# Designing a nanobody against a Tissierella HTH protein

The target is an HTH cro/C1-type domain-containing protein from Tissierella.

Target sequence: MIITRELLINKRIENKLTQKNLAEIIGISQQMISLIETEKRKPTIEIAKRLEILFKTPMEELFPDIFSNIN

Starting nanobody, numbered sequentially rather than by an antibody scheme: QVQLQESGGGLVQAGGSLRLTCALSERTSSFGVLGWFRQPPGKEREFVASLWVSDGITHYTDSVKGRFTISRDNAENTLYLQMNSLKTEDTAVYYCAAFDDDYSDRSGINIYWGQGTQVTVSS

The predicted pose of the binder on its target:
């Protein structure tokens, strides 16, 4: 129930990356990844762009809660 | 399908240097991110370095900062890891990784791994 960024989490898991791995690749803390995945923190534009590149997935799909009212 | 093959590993004395090479089946500019991981004996695979292709930004795990350098040669389809001032704790199997930037397969796994090359640092 606390997980609404399911695609982001699934992309990490499908690629066999731990939260620590993902954080290290991007250059942020593991705690920040955890907070972002559980909707406790909004990504900065920079972080969202990095995740879009890394997973070749539009940030609007990775963060549907942020982009829910954008047409 | 992206293929990666590491080479350049071997036995080296502490304080020495090695250059690892990862041959890719495509130009390095075809990827969003390139990286190196390693698996020390009896431990899980751990991050070493990443290179973000579009802007050239690199990241390193703390234990290798100042000693290791990740780089690429787009014309040669090659990723490198220059390892200087090697320590016994750098002993591991080293793996290169590439994050595919082919949007035609967005629903699949997009990270490709090499088979690994052994680096052994003796005291």
């Amino acid at each position: 129930m606390i997980i609404t960024r399911e695609l982001l989490i699934n992309k990490r898991i499908e690629n066999k990356l731990t939260q620590k791995n993902l954080a290290e690749i991007i250059g942020i803390s593991q705690q920040m990844i955890s907070l972002i995945e559980t909707e406790k923190r909004k990504p900065t534009i920079e972080i969202a762009k990095r995740l879009e590149i890394l997973f070749k997935t539009p940030m609007e799909e990775l963060f549907p809660d942020i982009f829910s009212n954008i047409n | 399908q992206v293929q990666l093959q590491e080479s350049g590993g071997g036995l080296v004395q502490a304080g020495g240097s090695l250059r690892l090479t990862c041959a890719l089946s495509e130009r390095t500019s075809s990827f969003g991110v390139l990286g190196w991981f390693r698996q020390p004996p009896g431990k899980e695979r751990e991050f070493v370095a990443s290179l973000w292709v579009s802007d050239g930004i690199t990241h390193y795990t703390d234990s290798v900062k100042g000693r290791f350098t990740i780089s690429r040669d787009n014309a040669e389809n090659t990723l490198y890891l220059q390892m200087n001032s090697l320590k016994t704790e750098d002993t591991a199997v080293y793996y290169c990784a590439a994050f595919d930037d082919d949007y035609s397969d967005r629903s699949g796994i997009n990270i490709y791994w090499g088979q690994g090359t052994q680096v052994t640092v003796s005291s």

All structures and binding effects here are computed, and only experiments could confirm them.

## Around target I25 and R50

What does the CDR3 change F99I do to the starting nanobody, the initial template?

Result: Computed binding goes down sharply. F99 rests against target I25 and L54, while the mutant has no reliable placement on the target. The smaller, branched isoleucine probably cannot replace the ring's broad hydrophobic surface.

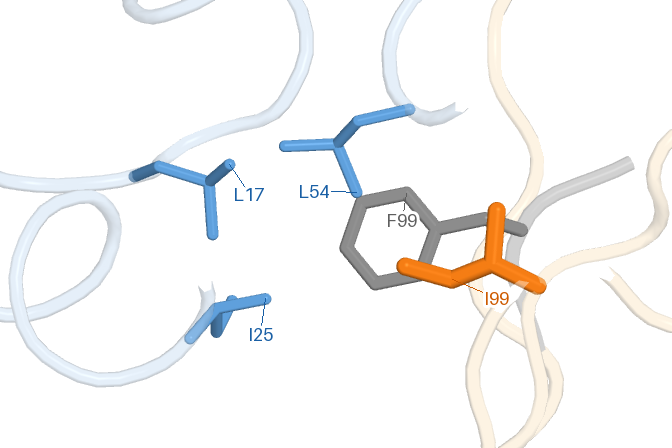
F99I near target L17, I25 and L54, with the old side chain gray, the new one orange and target residues blue. The close-ups each come from a single predicted structure, whose polar contacts are dashed; the discussion ignores those that don't recur across predictions.

How does D55S in CDR2 compare with the template?

Result: Predicted affinity falls. D55 forms a salt bridge with target R50, whereas the short, neutral serine makes no lasting contact. Losing that charge pair is the likely cost.

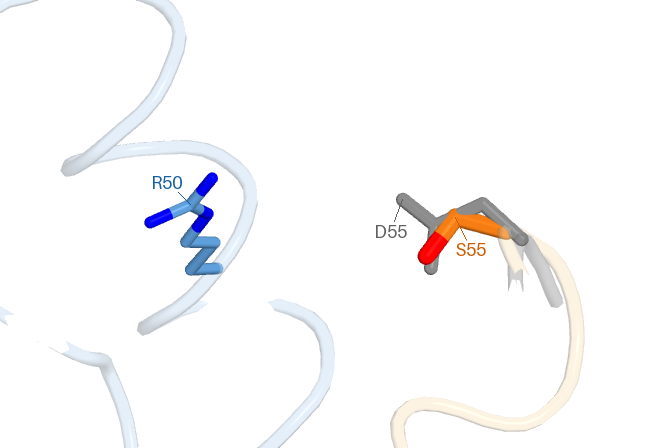
D55S near target R50.

What happens when W52Y, D55Q and H59L in CDR2 accompany N110Q in CDR3?

Result: The calculation strongly disfavors this mutant. No dependable binding arrangement emerges. In the template, W52 lies across target I25, I26, R50, I53 and L54, H59 hydrogen-bonds to the target's I26 backbone, and N110 to target N15 and L54. All these positions change along with the salt-bridging D55, so none can be singled out.

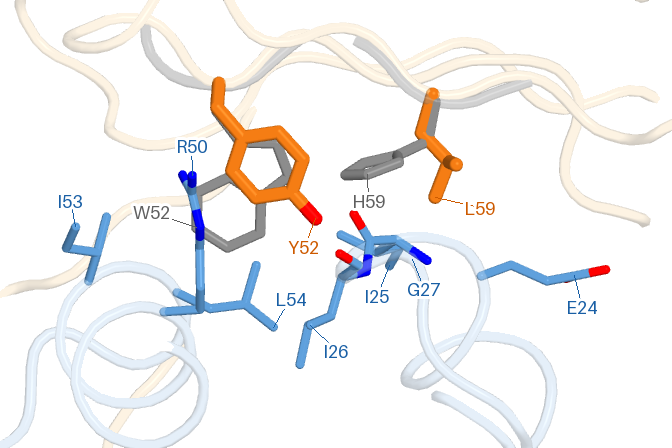
W52Y and H59L, laid onto the template's pose, near target I25, I26, G27 and R50.

## CDR3 beside target K56 and N15

What is the effect of Y103R in CDR3?

Result: It is predicted to improve binding, and the mutant becomes the template. Tyrosine leans on target K56. Arginine keeps that contact and also reaches target E52, packing against it and forming a salt bridge. The new charge pair plausibly outweighs a backbone hydrogen bond lost between binder R106 and target K11.

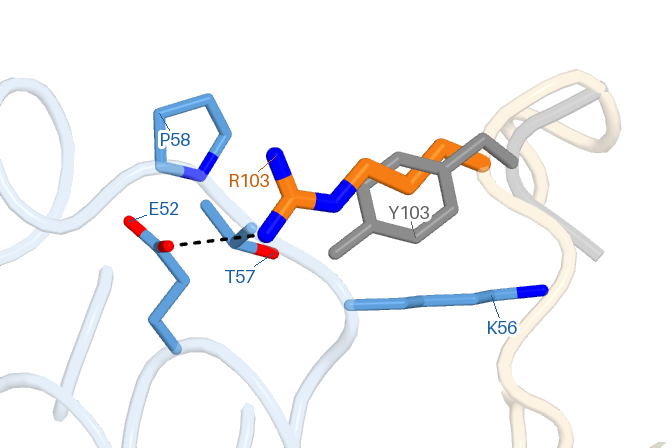
Y103R near target E52 and K56.

How does CDR3 respond to D101N, G108P, N110P and I111A together?

Result: Computed binding goes down. Positions 101 and 108 only graze the target before and after. P110 touches target N15, F55 and K56 but loses asparagine's hydrogen bonds, as proline has no donor group. A111 keeps its backbone bond to target N15 but gives up packing there and on L17. The costs cannot be separated.

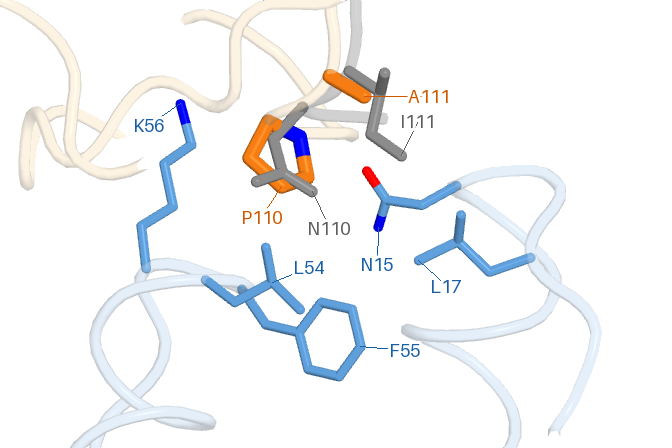
N110P and I111A near target N15, L17, L54 and K56.

What follows from H59M in CDR2 with D102W, D105E and N110E in CDR3?

Result: Predicted affinity falls steeply. M59 loses the hydrogen bond to target I26, and positions 102 and 105 lose their backbone bonds to target K56. W102 gains packing and E110 pairs with target K11, but R103 no longer pairs with target E52. The new contacts apparently do not repay the old.

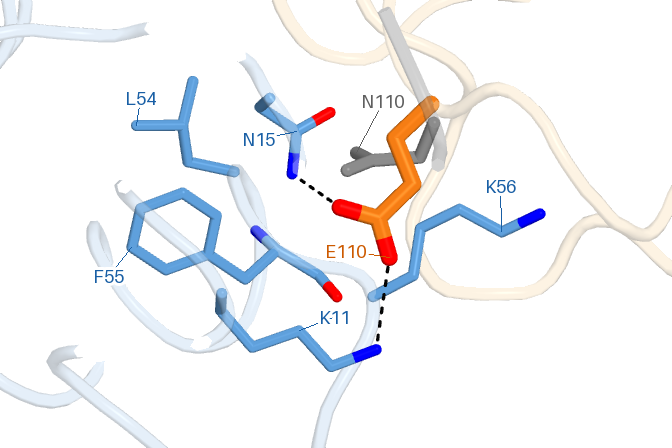
N110E near target K11, N15 and L54.

## CDR2 and CDR3 facing target R50 to K56

Does I57G in CDR2 alter computed binding?

Result: It goes down by a large margin. Both residues merely brush target R50, so direct contact explains little. Elsewhere, CDR3 gains backbone hydrogen bonds, but binder V33 comes off target L54, and binder F37 and S50 stop packing against target I25. Glycine may loosen the loop that seats this surface.

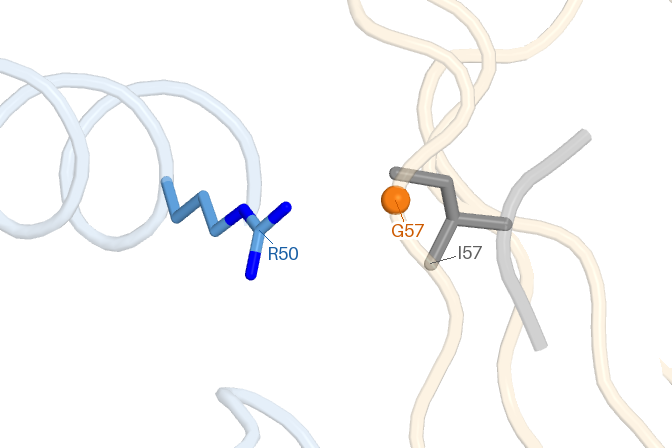
I57G near target R50.

How does the calculation treat D101P in CDR3?

Result: The change is disfavored. Neither residue makes much contact, but neighboring D100 loses its salt bridge to target K56, and R103 its packing against target E52. Proline's constrained backbone may reshape the loop.

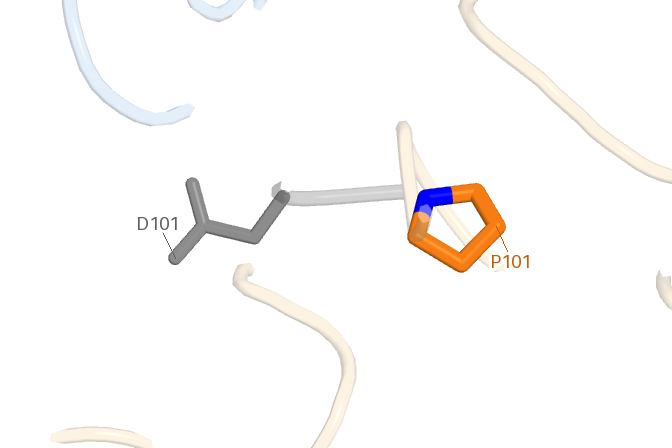
D101P, with the old binder laid onto the new pose and no target residue close enough to draw.

What comes of S50F, I57Y and H59W in CDR2, plus F99Q in CDR3?

Result: The mutant is predicted to impair binding severely. It binds in a different orientation in the model. F50 cannot supply serine's hydrogen bond to the target's I25 backbone, Y57 and W59 move toward target E24, and Q99 trades target I25 and L54 for I53. Added bulk and a lost ring at 99 may both contribute.

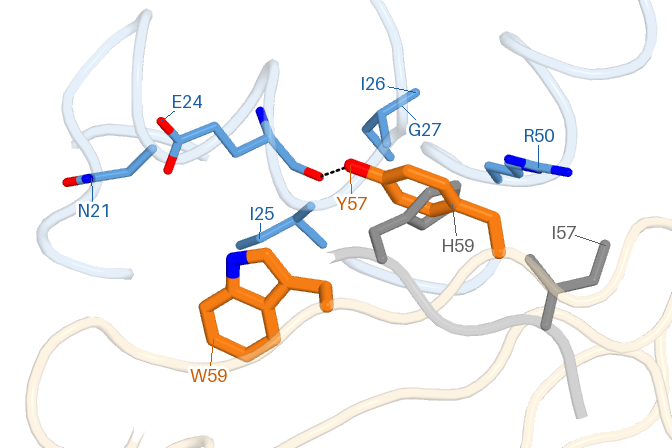
H59W and I57Y near target E24, I25, I26 and G27.

Where does R103G in CDR3 leave the design?

Result: Computed binding goes down drastically. The mutant has no trustworthy pose. Glycine can offer neither the salt bridge to target E52 nor the packing on target K56 that even tyrosine provides, and it may make the loop more flexible.

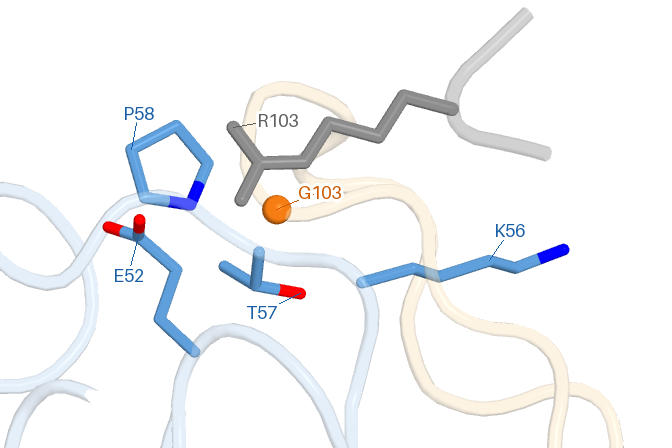
R103G, laid onto the template's pose, near target E52 and K56.

How does I57G fare alongside the CDR3 changes D101E, I109S and N110D?

Result: Predicted affinity falls a long way. E101 and S109 gain hydrogen bonds to target K56 and N15, respectively. D110 keeps its backbone bond to target N15 but loses asparagine's other bonds, including that to target L54. Since I57G is strongly disfavored alone, the other changes are hard to judge.

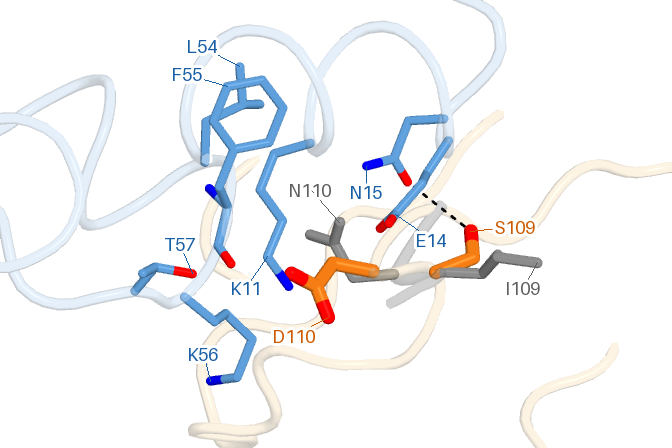
N110D and I109S near target E14, N15 and L54.

## Around target I53 and L54

What does V33L in CDR1 do?

Result: It is strongly disfavored by the calculation. Valine sits against target L54, while the larger leucine only skims it and I25. Binder S50 also loses its hold on target I25, and W52 on target L54. This spot seems to suit a compact side chain.

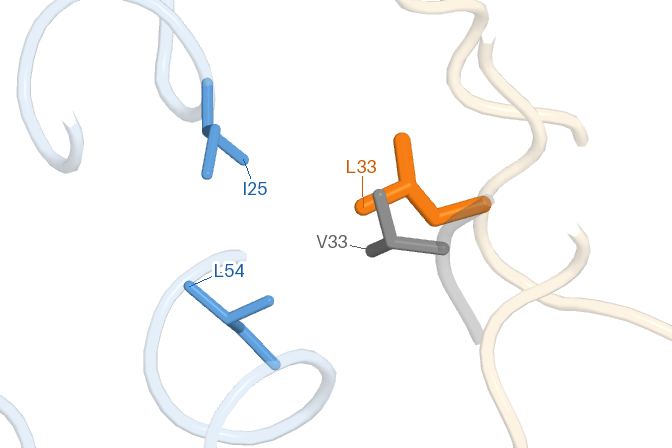
V33L near target I25 and L54.

And what about D101Y in CDR3?

Result: Computed binding goes down. Tyrosine packs against target I53, which aspartate hardly reaches, but R103 loses its salt bridge to target E52. Accommodating the ring may pull the loop away from a more valuable interaction.

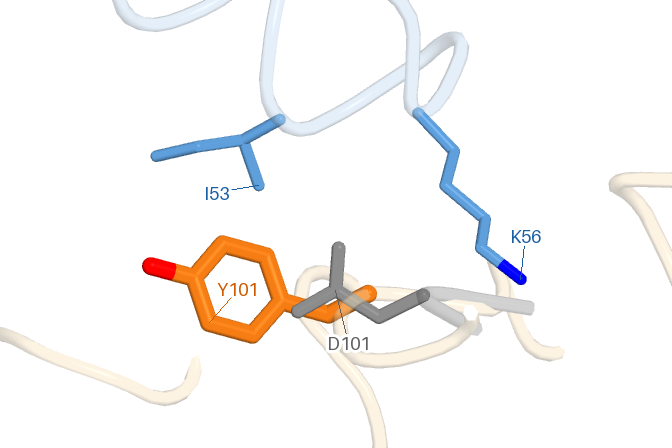
D101Y near target I53 and K56.

What happens with I57T in CDR2 and F99Y, D100S and D101S in CDR3?

Result: Together they are predicted to impair binding greatly. T57 gains a hydrogen bond to target R50, Y99 retains its packing, and S101 stays peripheral. S100 loses the salt bridge to target K56, and binder D105 and N110 lose hydrogen bonds nearby. The missing charge is a plausible cause, though it is not isolated.

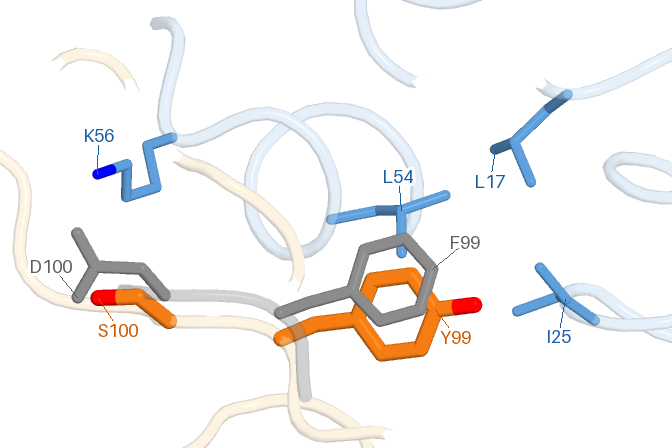
F99Y and D100S near target I25, L54 and K56.

## From target N15 to E61

How does I111G in CDR3 compare with the template?

Result: Predicted affinity rises, and this mutant becomes the template. Glycine gives up packing on target N15 and L17 but keeps the backbone hydrogen bond to N15. Binder R45 gains a bond to the target's K16 backbone, R106 meets target P58, and F99 moves from target I25 to N15. The benefit may come from this resettling.

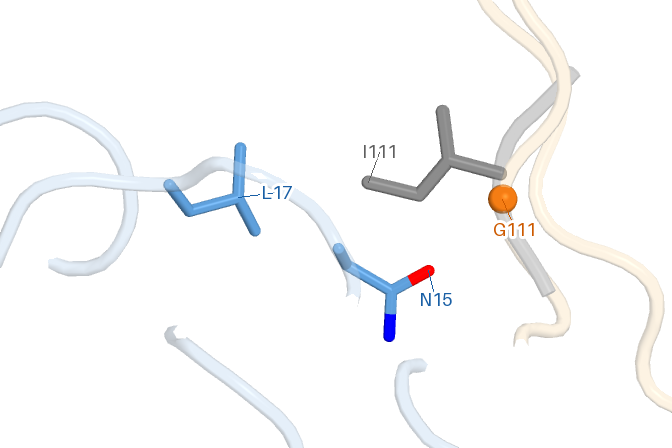
I111G near target N15 and L17.

What difference does V53T in CDR2 make?

Result: Computed binding is essentially unchanged, and the template keeps valine. Neither side chain makes a persistent target contact, and their similar shapes probably make the swap easy to accommodate.

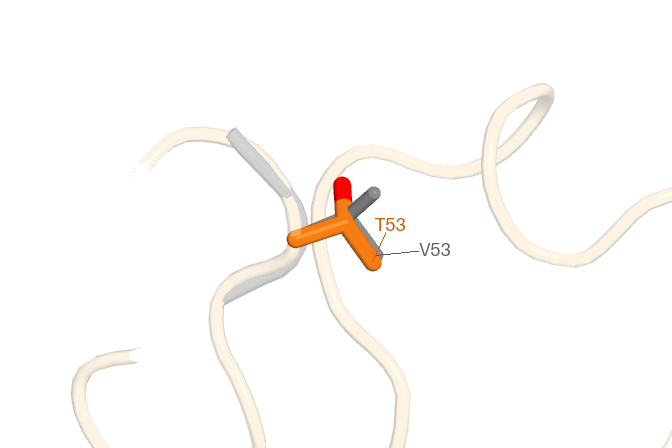
V53T, with no target residue close enough to draw.

What do G32N in CDR1, H59P in CDR2, and R103L and R106K in CDR3 do together?

Result: The calculation disfavors them heavily. N32 gains a hydrogen bond to the target's I53 backbone, but P59 loses the one to target I26. Neutral L103 cannot pair with target E52, and K106 drops arginine's salt bridge to target E61. Several of these losses probably add up.

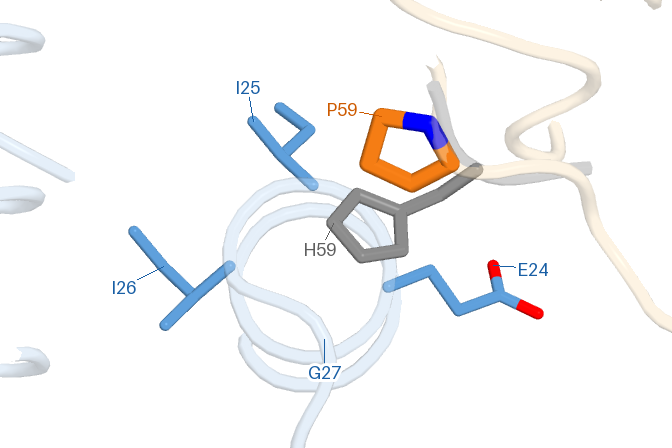
H59P near target E24, I25, I26 and G27.

How does a mutant carrying V33M, D55E, D100A and R106S, spread across the CDRs, perform?

Result: Predicted affinity falls sharply. E55 preserves the salt bridge to target R50, but A100 and S106 lose theirs to target K56 and E61. M33 shifts from target L54 to I25, which binder F37 leaves. New framework salt bridges to target K16 and K20 apparently fail to compensate.

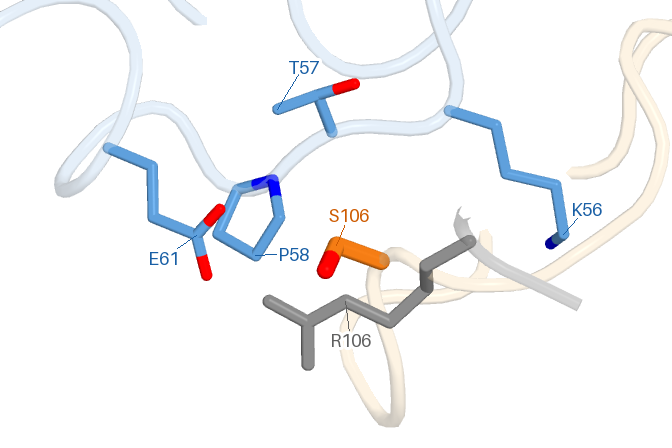
R106S near target K56, P58 and E61.

What is the outcome of W52F in CDR2 with D101S, I109V and G111L in CDR3?

Result: Computed binding goes up, and the changes are kept. F52 loses tryptophan's contact and hydrogen bond with target I25 but still packs on target I26, R50 and I53. S101 remains peripheral and V109 stays against target E14. L111 restores packing on target N15 and L17, while F99 returns to target I25. Better hydrophobic fit may explain the gain, but no single change can be credited.

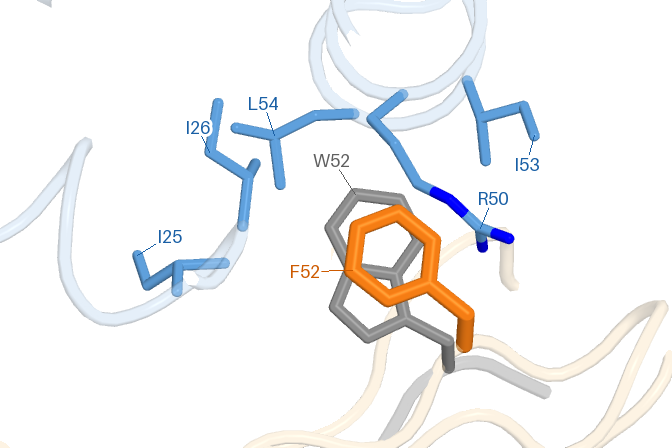
W52F near target I25, I26, R50 and I53.

## What this target wants from a binder

The last mutant is the best overall, with a confidently modelled interface and predicted binding far above that of the start. It differs from the starting nanobody by W52F, D101S, Y103R, I109V and I111L.

Final sequence: QVQLQESGGGLVQAGGSLRLTCALSERTSSFGVLGWFRQPPGKEREFVASLFVSDGITHYTDSVKGRFTISRDNAENTLYLQMNSLKTEDTAVYYCAAFDSDRSDRSGVNLYWGQGTQVTVSS

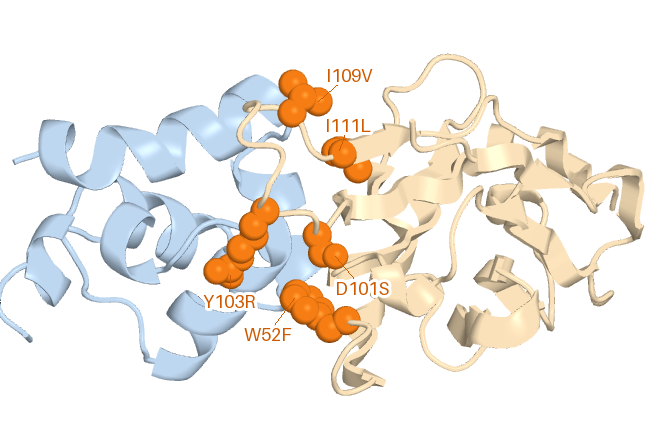
The final complex, with the target pale blue, the binder pale orange and side chains that differ from the start as orange spheres.

The predictions favor a closely fitted hydrophobic center over target I25, I26, I53 and L54. The binder supplies compact V33, aromatic F37, F47 and F99, and phenylalanine or tryptophan at 52.

Around that center, they favor opposite charges: binder D55 against target R50, D100 against target K56, and R103 against target E52. Single changes support positions 55 and 103, while the evidence for 100 is indirect.

The favored designs also retain hydrogen bonds from binder S50 and H59 to the target backbone at I25 and I26, and from N110 to target N15 and L54. Position 111 bonds to target N15 through its backbone and accepts either glycine or leucine in the setting tested.

The calculations argue against glycine at binder 57 or 103, leucine at 33, isoleucine at 99, serine at 55, and proline or tyrosine at 101. Even residues with little direct contact can affect predicted binding, and a new contact is a poor trade when it displaces established ones.